# Designing a minibinder for a Nitrospirota redoxin domain-containing protein

This site on a redoxin domain-containing protein from Nitrospirota mixes nonpolar side chains with histidines and charged residues. The chemical problem is to cover the greasy surface while compensating any polar groups that lose contact with water. The binder, a 93-residue helical protein, faces the site mainly with its fourth and fifth helices.

Target sequence: MTRSVQLGDERIQLMGQLPCPGDRLTAGFAIPAARLAQEPLRASDLQDGLVVLSTLPNIQKHACLAQIVDLEERSHEQLPGLRIVHVSADHEEHWREVDRFHPNVRAAGYSLCCADEDSRESFVKAFGIGVAGHHQIAHGLFALRDGVFVAVQVPDDQMRPADVKIFLEALLTVEQAERSR

Starting binder: GLLEDLKDLVSYSPESADDPEDLKGFLEYALSAAKEYERQTGDPEGKTFIMALKNHIKMVSDGDADLADRKYMFKYVHDMLYDVYELVKKANQ

Each step mutates the template, meaning the best binder so far, and is compared with it. All structures and outcomes here come from computation, not from laboratory measurement.

## Step 1

What happens on mutating tyrosine 72 to phenylalanine? This helix 5 tyrosine lies against target Glu97 and Phe101 and hydrogen bonds to target His102.

Result: The mutant is predicted to bind far worse, and it cannot be placed reliably on the target. Only a hydroxyl is removed, which suggests that this group helps seat the ring.

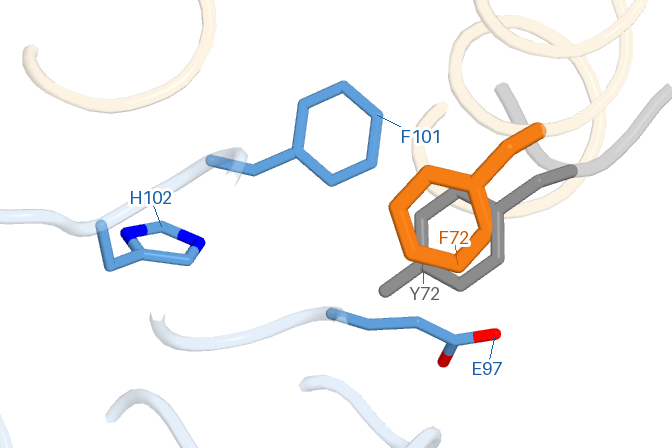
Tyrosine 72 to phenylalanine, with the old side chain gray, the new one orange, and target Glu97, Phe101 and His102 blue. Throughout, dashed lines are the polar contacts of just the one model drawn; a bond that most other predictions lack is treated as absent in the text.

## Step 2

How does glutamate 45 to alanine fare? From helix 4, the glutamate touches target His62, Ala66 and Pro161, forms a salt bridge with Arg160, and hydrogen bonds through its backbone to His62.

Result: Computed binding goes up, and this becomes the template. Alanine keeps only the backbone bond. Holding a carboxylate against partly nonpolar surface may cost more than the salt bridge repays.

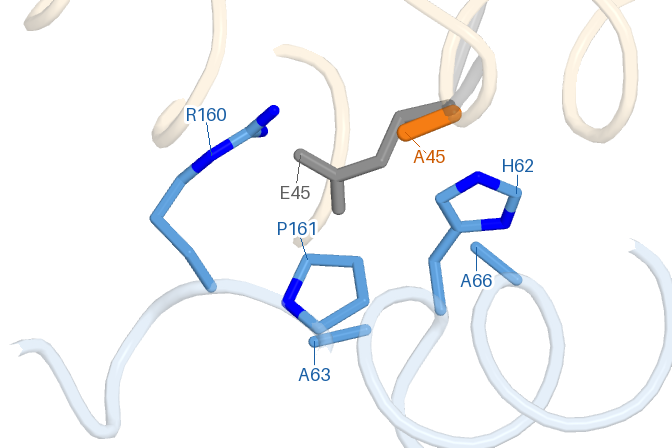
Glutamate 45 to alanine, beside target His62, Ala66, Arg160 and Pro161.

## Step 3

What follows from alanine 45 to methionine, histidine 56 to isoleucine and aspartate 64 to glutamine? Ala45 bonds to target His62, His56 in helix 4 touches target Phe101, and Asp64, in a loop, holds target Arg100 by a salt bridge and a backbone bond.

Result: The combination comes out far behind in the prediction. Met45 adds nonpolar contacts and Ile56 still meets Phe101, but Gln64 lets go of Arg100. Binder Asp69 loses Phe101, and binder Tyr72 loses its bond to target His102. Disruption of this patch may be responsible, though no single mutation can be blamed.

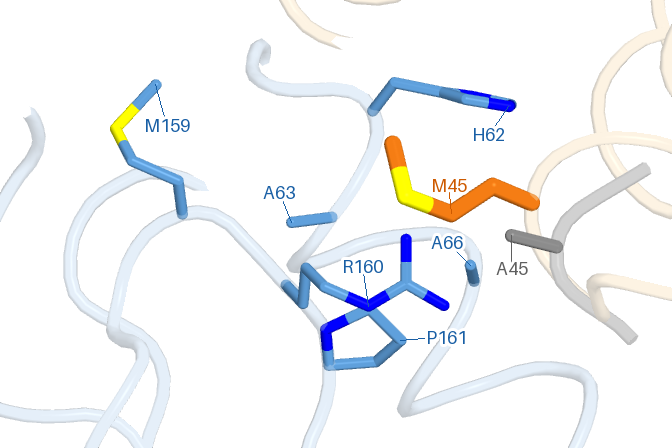
Alanine 45 to methionine, near target His62, Ala63, Ala66 and Pro161.

## Step 4

What does methionine 80 to alanine do? The methionine, in helix 5, rests against target His62.

Result: The mutation is predicted to improve binding and is carried forward. Ala80 still touches His62, so the contacts do not explain the gain. A methyl group may simply fit with less crowding.

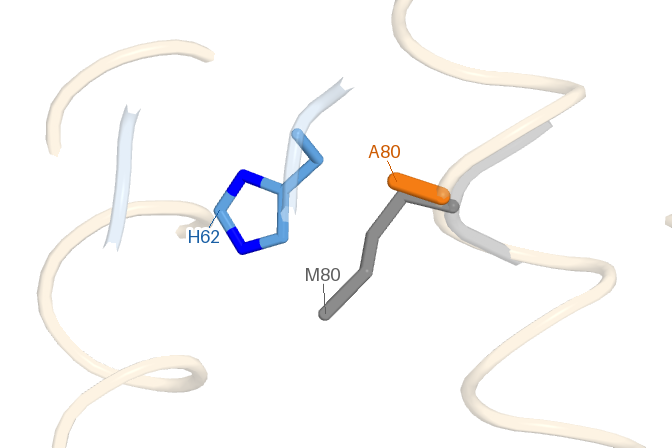
Methionine 80 to alanine, next to target His62.

## Step 5

How do alanine 45 to threonine, histidine 56 to methionine and methionine 59 to glycine act together? Along helix 4, Ala45 bonds to target His62, His56 meets target Phe101, and Met59 covers target Arg100 and Phe101.

Result: The modelled interaction gets much weaker. Thr45 adds contact with target Ala66 and Pro161, and Met56 keeps Phe101, but Gly59 makes no lasting contact. Binder Asp69 and Tyr72 suffer the same losses as in step 3. Glycine may also loosen the helix, but its effect is not isolated.

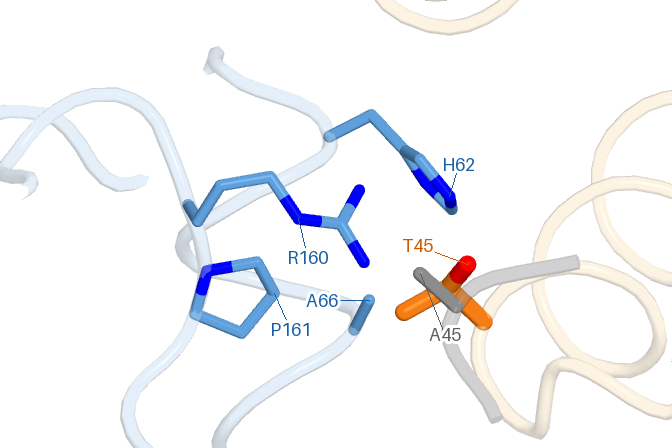
Alanine 45 to threonine, with target His62, Ala66 and Pro161.

## Step 6

What does alanine 45 to methionine do alone? The alanine offers just its backbone bond to target His62.

Result: Computed binding is about the same, so the template stands. Met45 keeps the bond and lies against target His62, Ala63 and Pro161, while target Lys61 switches from binder Asp79 to Asp83. Methionine by itself therefore seems unlikely to explain step 3.

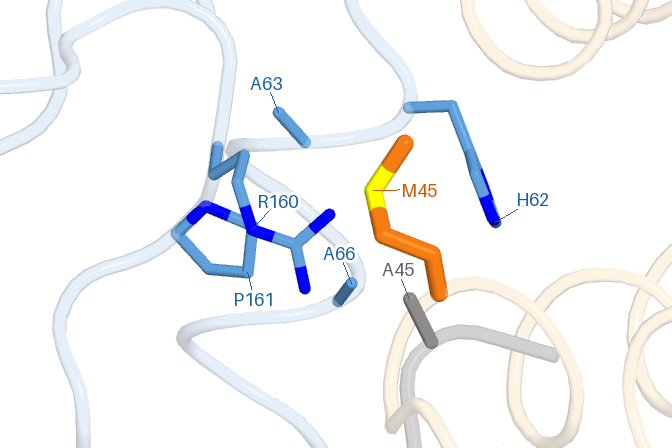
Alanine 45 to methionine, beside target His62, Ala63 and Pro161.

## Step 7

Does phenylalanine 26 to tryptophan matter? This helix 3 residue has no regular contact with the target.

Result: The prediction is essentially level, and the template stays. Trp26 is also away from the interface, which probably explains the indifference.

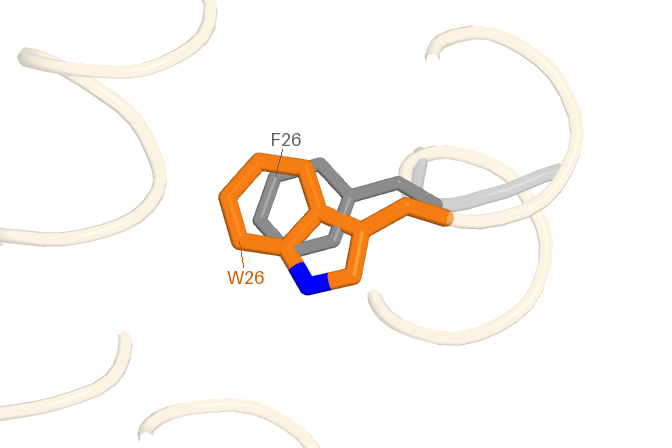
Phenylalanine 26 to tryptophan, with no target residue near enough to draw.

## Step 8

What comes of proline 44 to lysine, threonine 48 to leucine and methionine 51 to asparagine? In helix 4, Pro44 touches target Asp70, Thr48 meets target His62, Ala66 and Val69, and Met51 reaches target Asn104.

Result: Together they are predicted to impair binding. Leu48 adds target Leu65, but Lys44 disengages and Asn51 only grazes Asn104. Binder Asp43 loses its salt bridge to target Arg160, and binder Ala45 its bond to His62, suggesting that the start of the helix shifts.

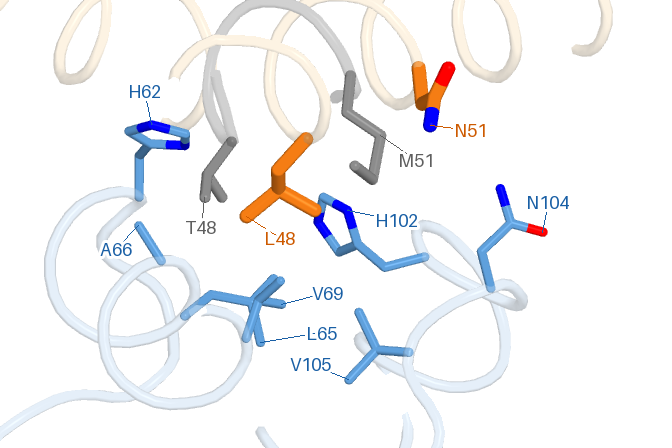
Threonine 48 to leucine and methionine 51 to asparagine, with target His62, Leu65, Val69 and Asn104.

## Step 9

What about phenylalanine 49 to valine, aspartate 64 to glutamate and aspartate 69 to phenylalanine? Phe49 in helix 4 touches target His62. Both aspartates pair with target Arg100, and Asp69, in helix 5, also meets target Phe101.

Result: Computed binding drops sharply, leaving no trustworthy arrangement of the complex. Removing a charge partner of Arg100 is one plausible cause, but the mutations cannot be separated here.

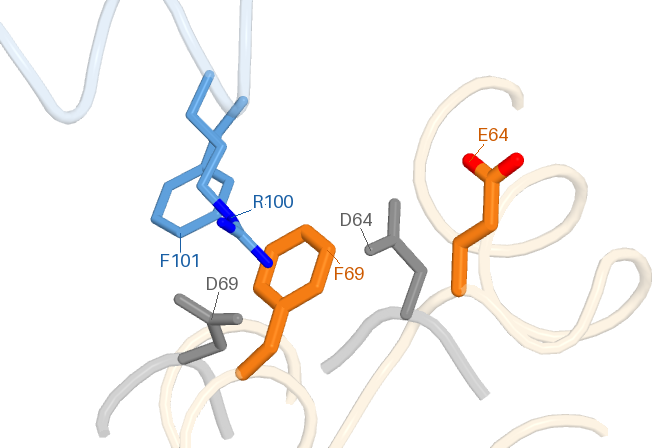
Aspartate 69 to phenylalanine and aspartate 64 to glutamate, with target Arg100 and Phe101.

## Step 10

How does methionine 59 to glutamine compare? The methionine lies across target Arg100 and Phe101.

Result: The mutant is predicted to bind about equally well and is not adopted. Gln59 hydrogen bonds to Arg100, including its backbone. However, binder Asn55 loses its bond to the Phe101 backbone and binder Asp64 loses its salt bridge, so gains and losses may cancel.

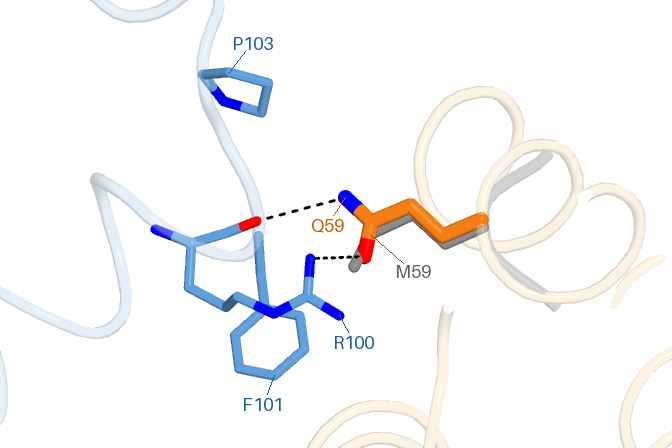
Methionine 59 to glutamine, near target Arg100, Phe101 and Pro103.

## Step 11

What is the effect of aspartate 83 to glutamate? This helix 5 aspartate only brushes target Met159.

Result: The modelled interaction hardly changes, and the template is kept. Glu83 skims target His62, Ala63 and Met159. Target Lys61 gains contact with binder Tyr76 but also has the like charge of binder Lys75 nearby. The longer acid seems to find no firm partner.

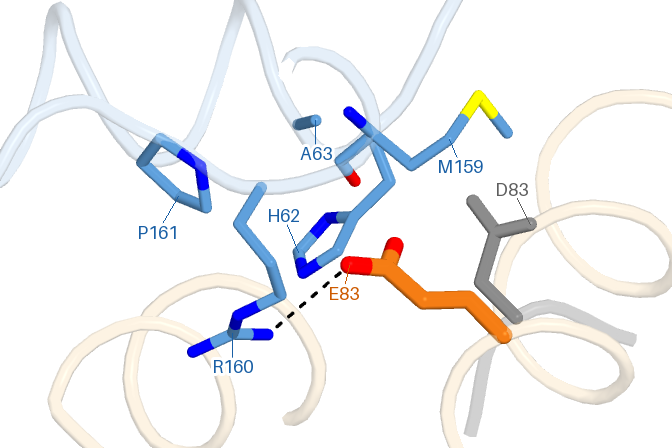
Aspartate 83 to glutamate, with target His62, Ala63 and Met159.

## Step 12

How do aspartate 43 to serine, phenylalanine 49 to leucine and asparagine 55 to serine fare? Loop residue Asp43 pairs with target Arg160, Phe49 touches target His62, and Asn55 in helix 4 bonds to the backbone of target Phe101.

Result: This variant comes out behind in the prediction. Leu49 keeps His62 and adds a backbone bond to it, but Ser43 loses Arg160 and Ser55 scarcely reaches Phe101. The salt bridge from binder Asp64 to target Arg100 also goes. The lost polar contacts may together account for the decline.

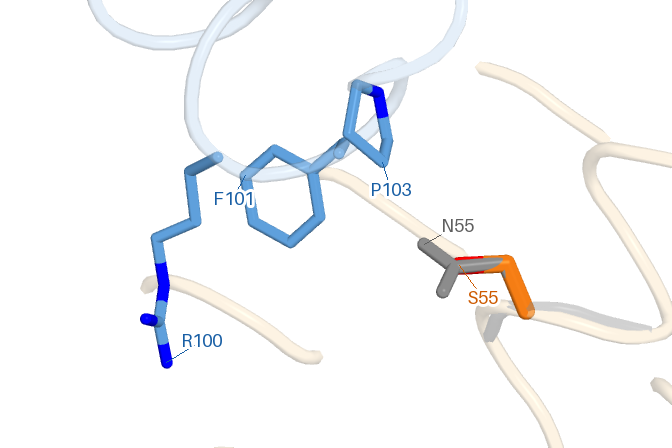
Asparagine 55 to serine, beside target Arg100, Phe101 and Pro103.

## Step 13

What happens with aspartate 69 to tryptophan? The aspartate forms a salt bridge with target Arg100 and touches target Phe101.

Result: The mutation is predicted to impair binding severely, and the binder has no dependable placement. As in step 9, a large ring replaces a small acid. Lost charge, added bulk or both could be the cause.

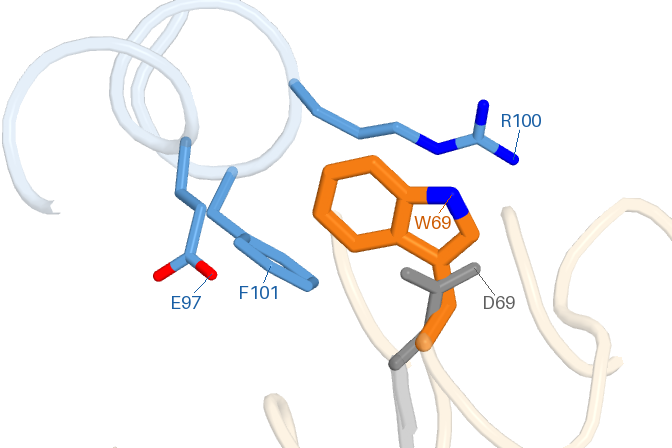
Aspartate 69 to tryptophan, with target Glu97, Arg100 and Phe101.

## Step 14

What follows from alanine 45 to glutamate, alanine 52 to asparagine and aspartate 79 to asparagine? Ala45 bonds to target His62, Ala52 in helix 4 lightly touches target His102, and Asp79 in helix 5 pairs with target Lys61.

Result: Computed binding goes down steeply. Glu45 again lies against target His62, Ala66 and Pro161, now without its salt bridge. Asn52 hydrogen bonds to His102, and Asn79 loses Lys61. Step 2 makes the glutamate a suspect, though the others may contribute.

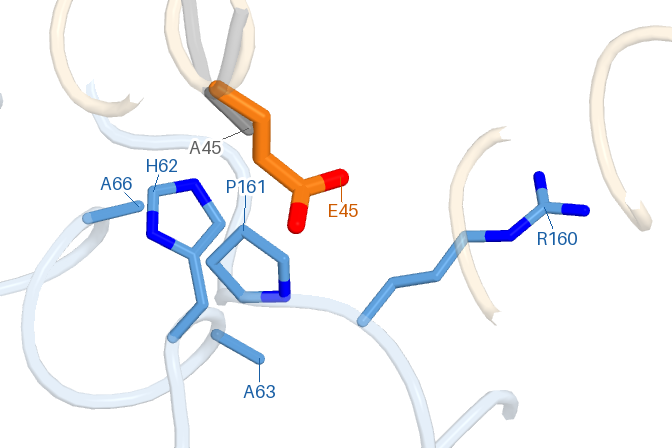
Alanine 45 to glutamate, near target His62, Ala66, Arg160 and Pro161.

## Step 15

What does methionine 51 to glutamine do? The methionine rests against target Asn104.

Result: Predicted binding holds steady, and the template is unchanged. Gln51 hydrogen bonds to target Glu73 instead, apparently an even trade.

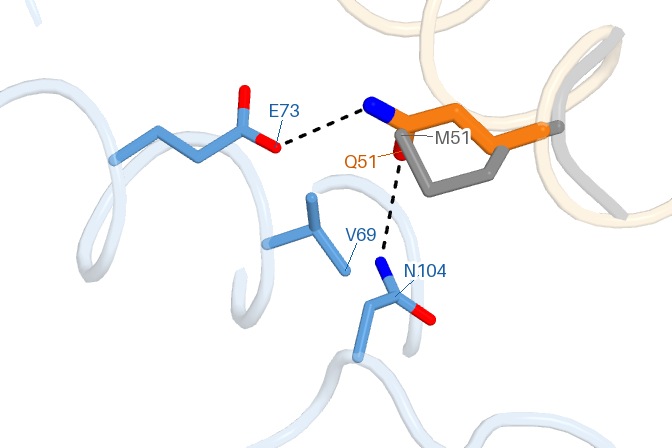
Methionine 51 to glutamine, with target Val69, Glu73 and Asn104.

## Step 16

How do alanine 45 to methionine, phenylalanine 49 to leucine and alanine 52 to valine act together? Ala45 and Phe49 engage target His62, while Ala52 just reaches target His102.

Result: The modelled interaction gets stronger, and all three mutations enter the template. Met45 covers target His62, Ala63 and Pro161, Leu49 keeps His62, and Val52 settles against His102. Binder Thr48, Met51 and Tyr76 gain target Leu65, Val69 and Gln60 respectively, while binder Met59 loses target Arg100 and binder Asp79 its salt bridge. A closer nonpolar fit along helix 4 is the likely reason. Met45 alone is neutral in step 6, and neither of the others is tested singly.

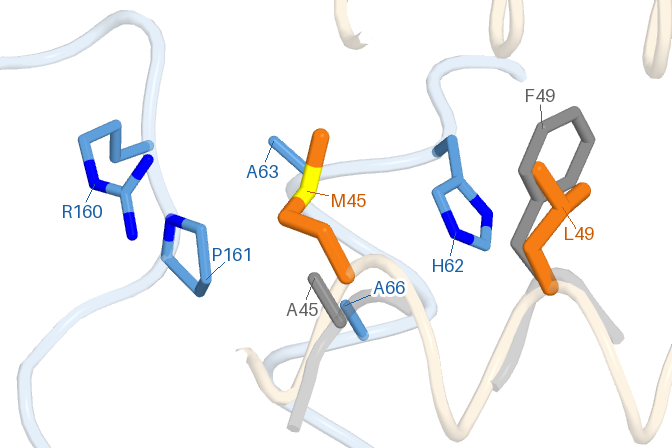
Alanine 45 to methionine and phenylalanine 49 to leucine, with target His62, Ala63 and Pro161.

## Step 17

What does aspartate 64 to glutamine do alone? The aspartate holds target Arg100 by a salt bridge and a backbone bond.

Result: The two designs come out about level in the prediction, so Asp64 stays. Gln64 only grazes Arg100, but binder Met51 gains target His102 and binder Asp79 regains target Lys61, perhaps compensating. With step 6, this points to Ile56 or a combined effect in step 3, although the templates differ.

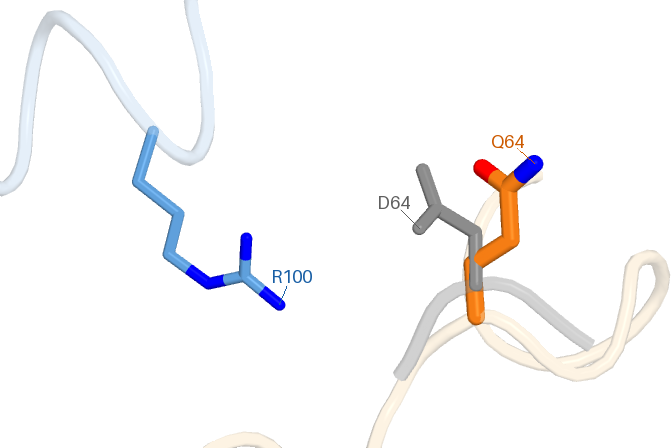
Aspartate 64 to glutamine, beside target Arg100.

## The best design

The template from step 16 is the best overall and is predicted to bind far better than the start. Its net mutations are glutamate 45 to methionine, phenylalanine 49 to leucine, alanine 52 to valine and methionine 80 to alanine.

Final binder: GLLEDLKDLVSYSPESADDPEDLKGFLEYALSAAKEYERQTGDPMGKTLIMVLKNHIKMVSDGDADLADRKYMFKYVHDALYDVYELVKKANQ

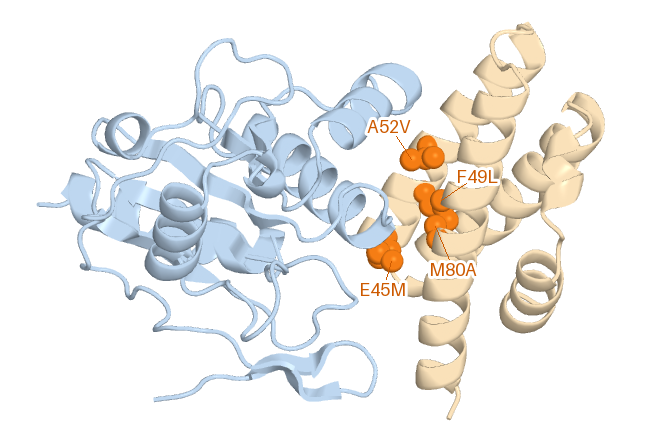
The final complex, with the target pale blue, the binder pale orange, and side chains that differ from the start as orange spheres.

## What this target wants from a binder

Around target His62, the predictions favor uncharged binder side chains: alanine or methionine at 45 and alanine at 80, alongside the retained Thr48 and Tyr76. Binder Met45, Leu49 and Val52 are favored as a set, which extends nonpolar contact to target His102.

Around target Arg100 and Phe101, they favor keeping tyrosine at binder position 72, although its hydrogen bond is absent from the final model, and aspartate at 69. Keeping binder His56 looks prudent, on evidence from combined mutations only. Positions 51, 59 and 64 each tolerate glutamine. Binder Asp43, Lys47 and Asp83 complete the modelled interface by pairing with target Arg160, Glu73 and Lys61.

The predictions argue against glutamate at 45, phenylalanine at 72 and large rings at 69, and less certainly against glycine at 59 or removing several polar contacts at once. Extra contacts alone do not reliably raise computed binding, so each gain has to be weighed against what shifts elsewhere.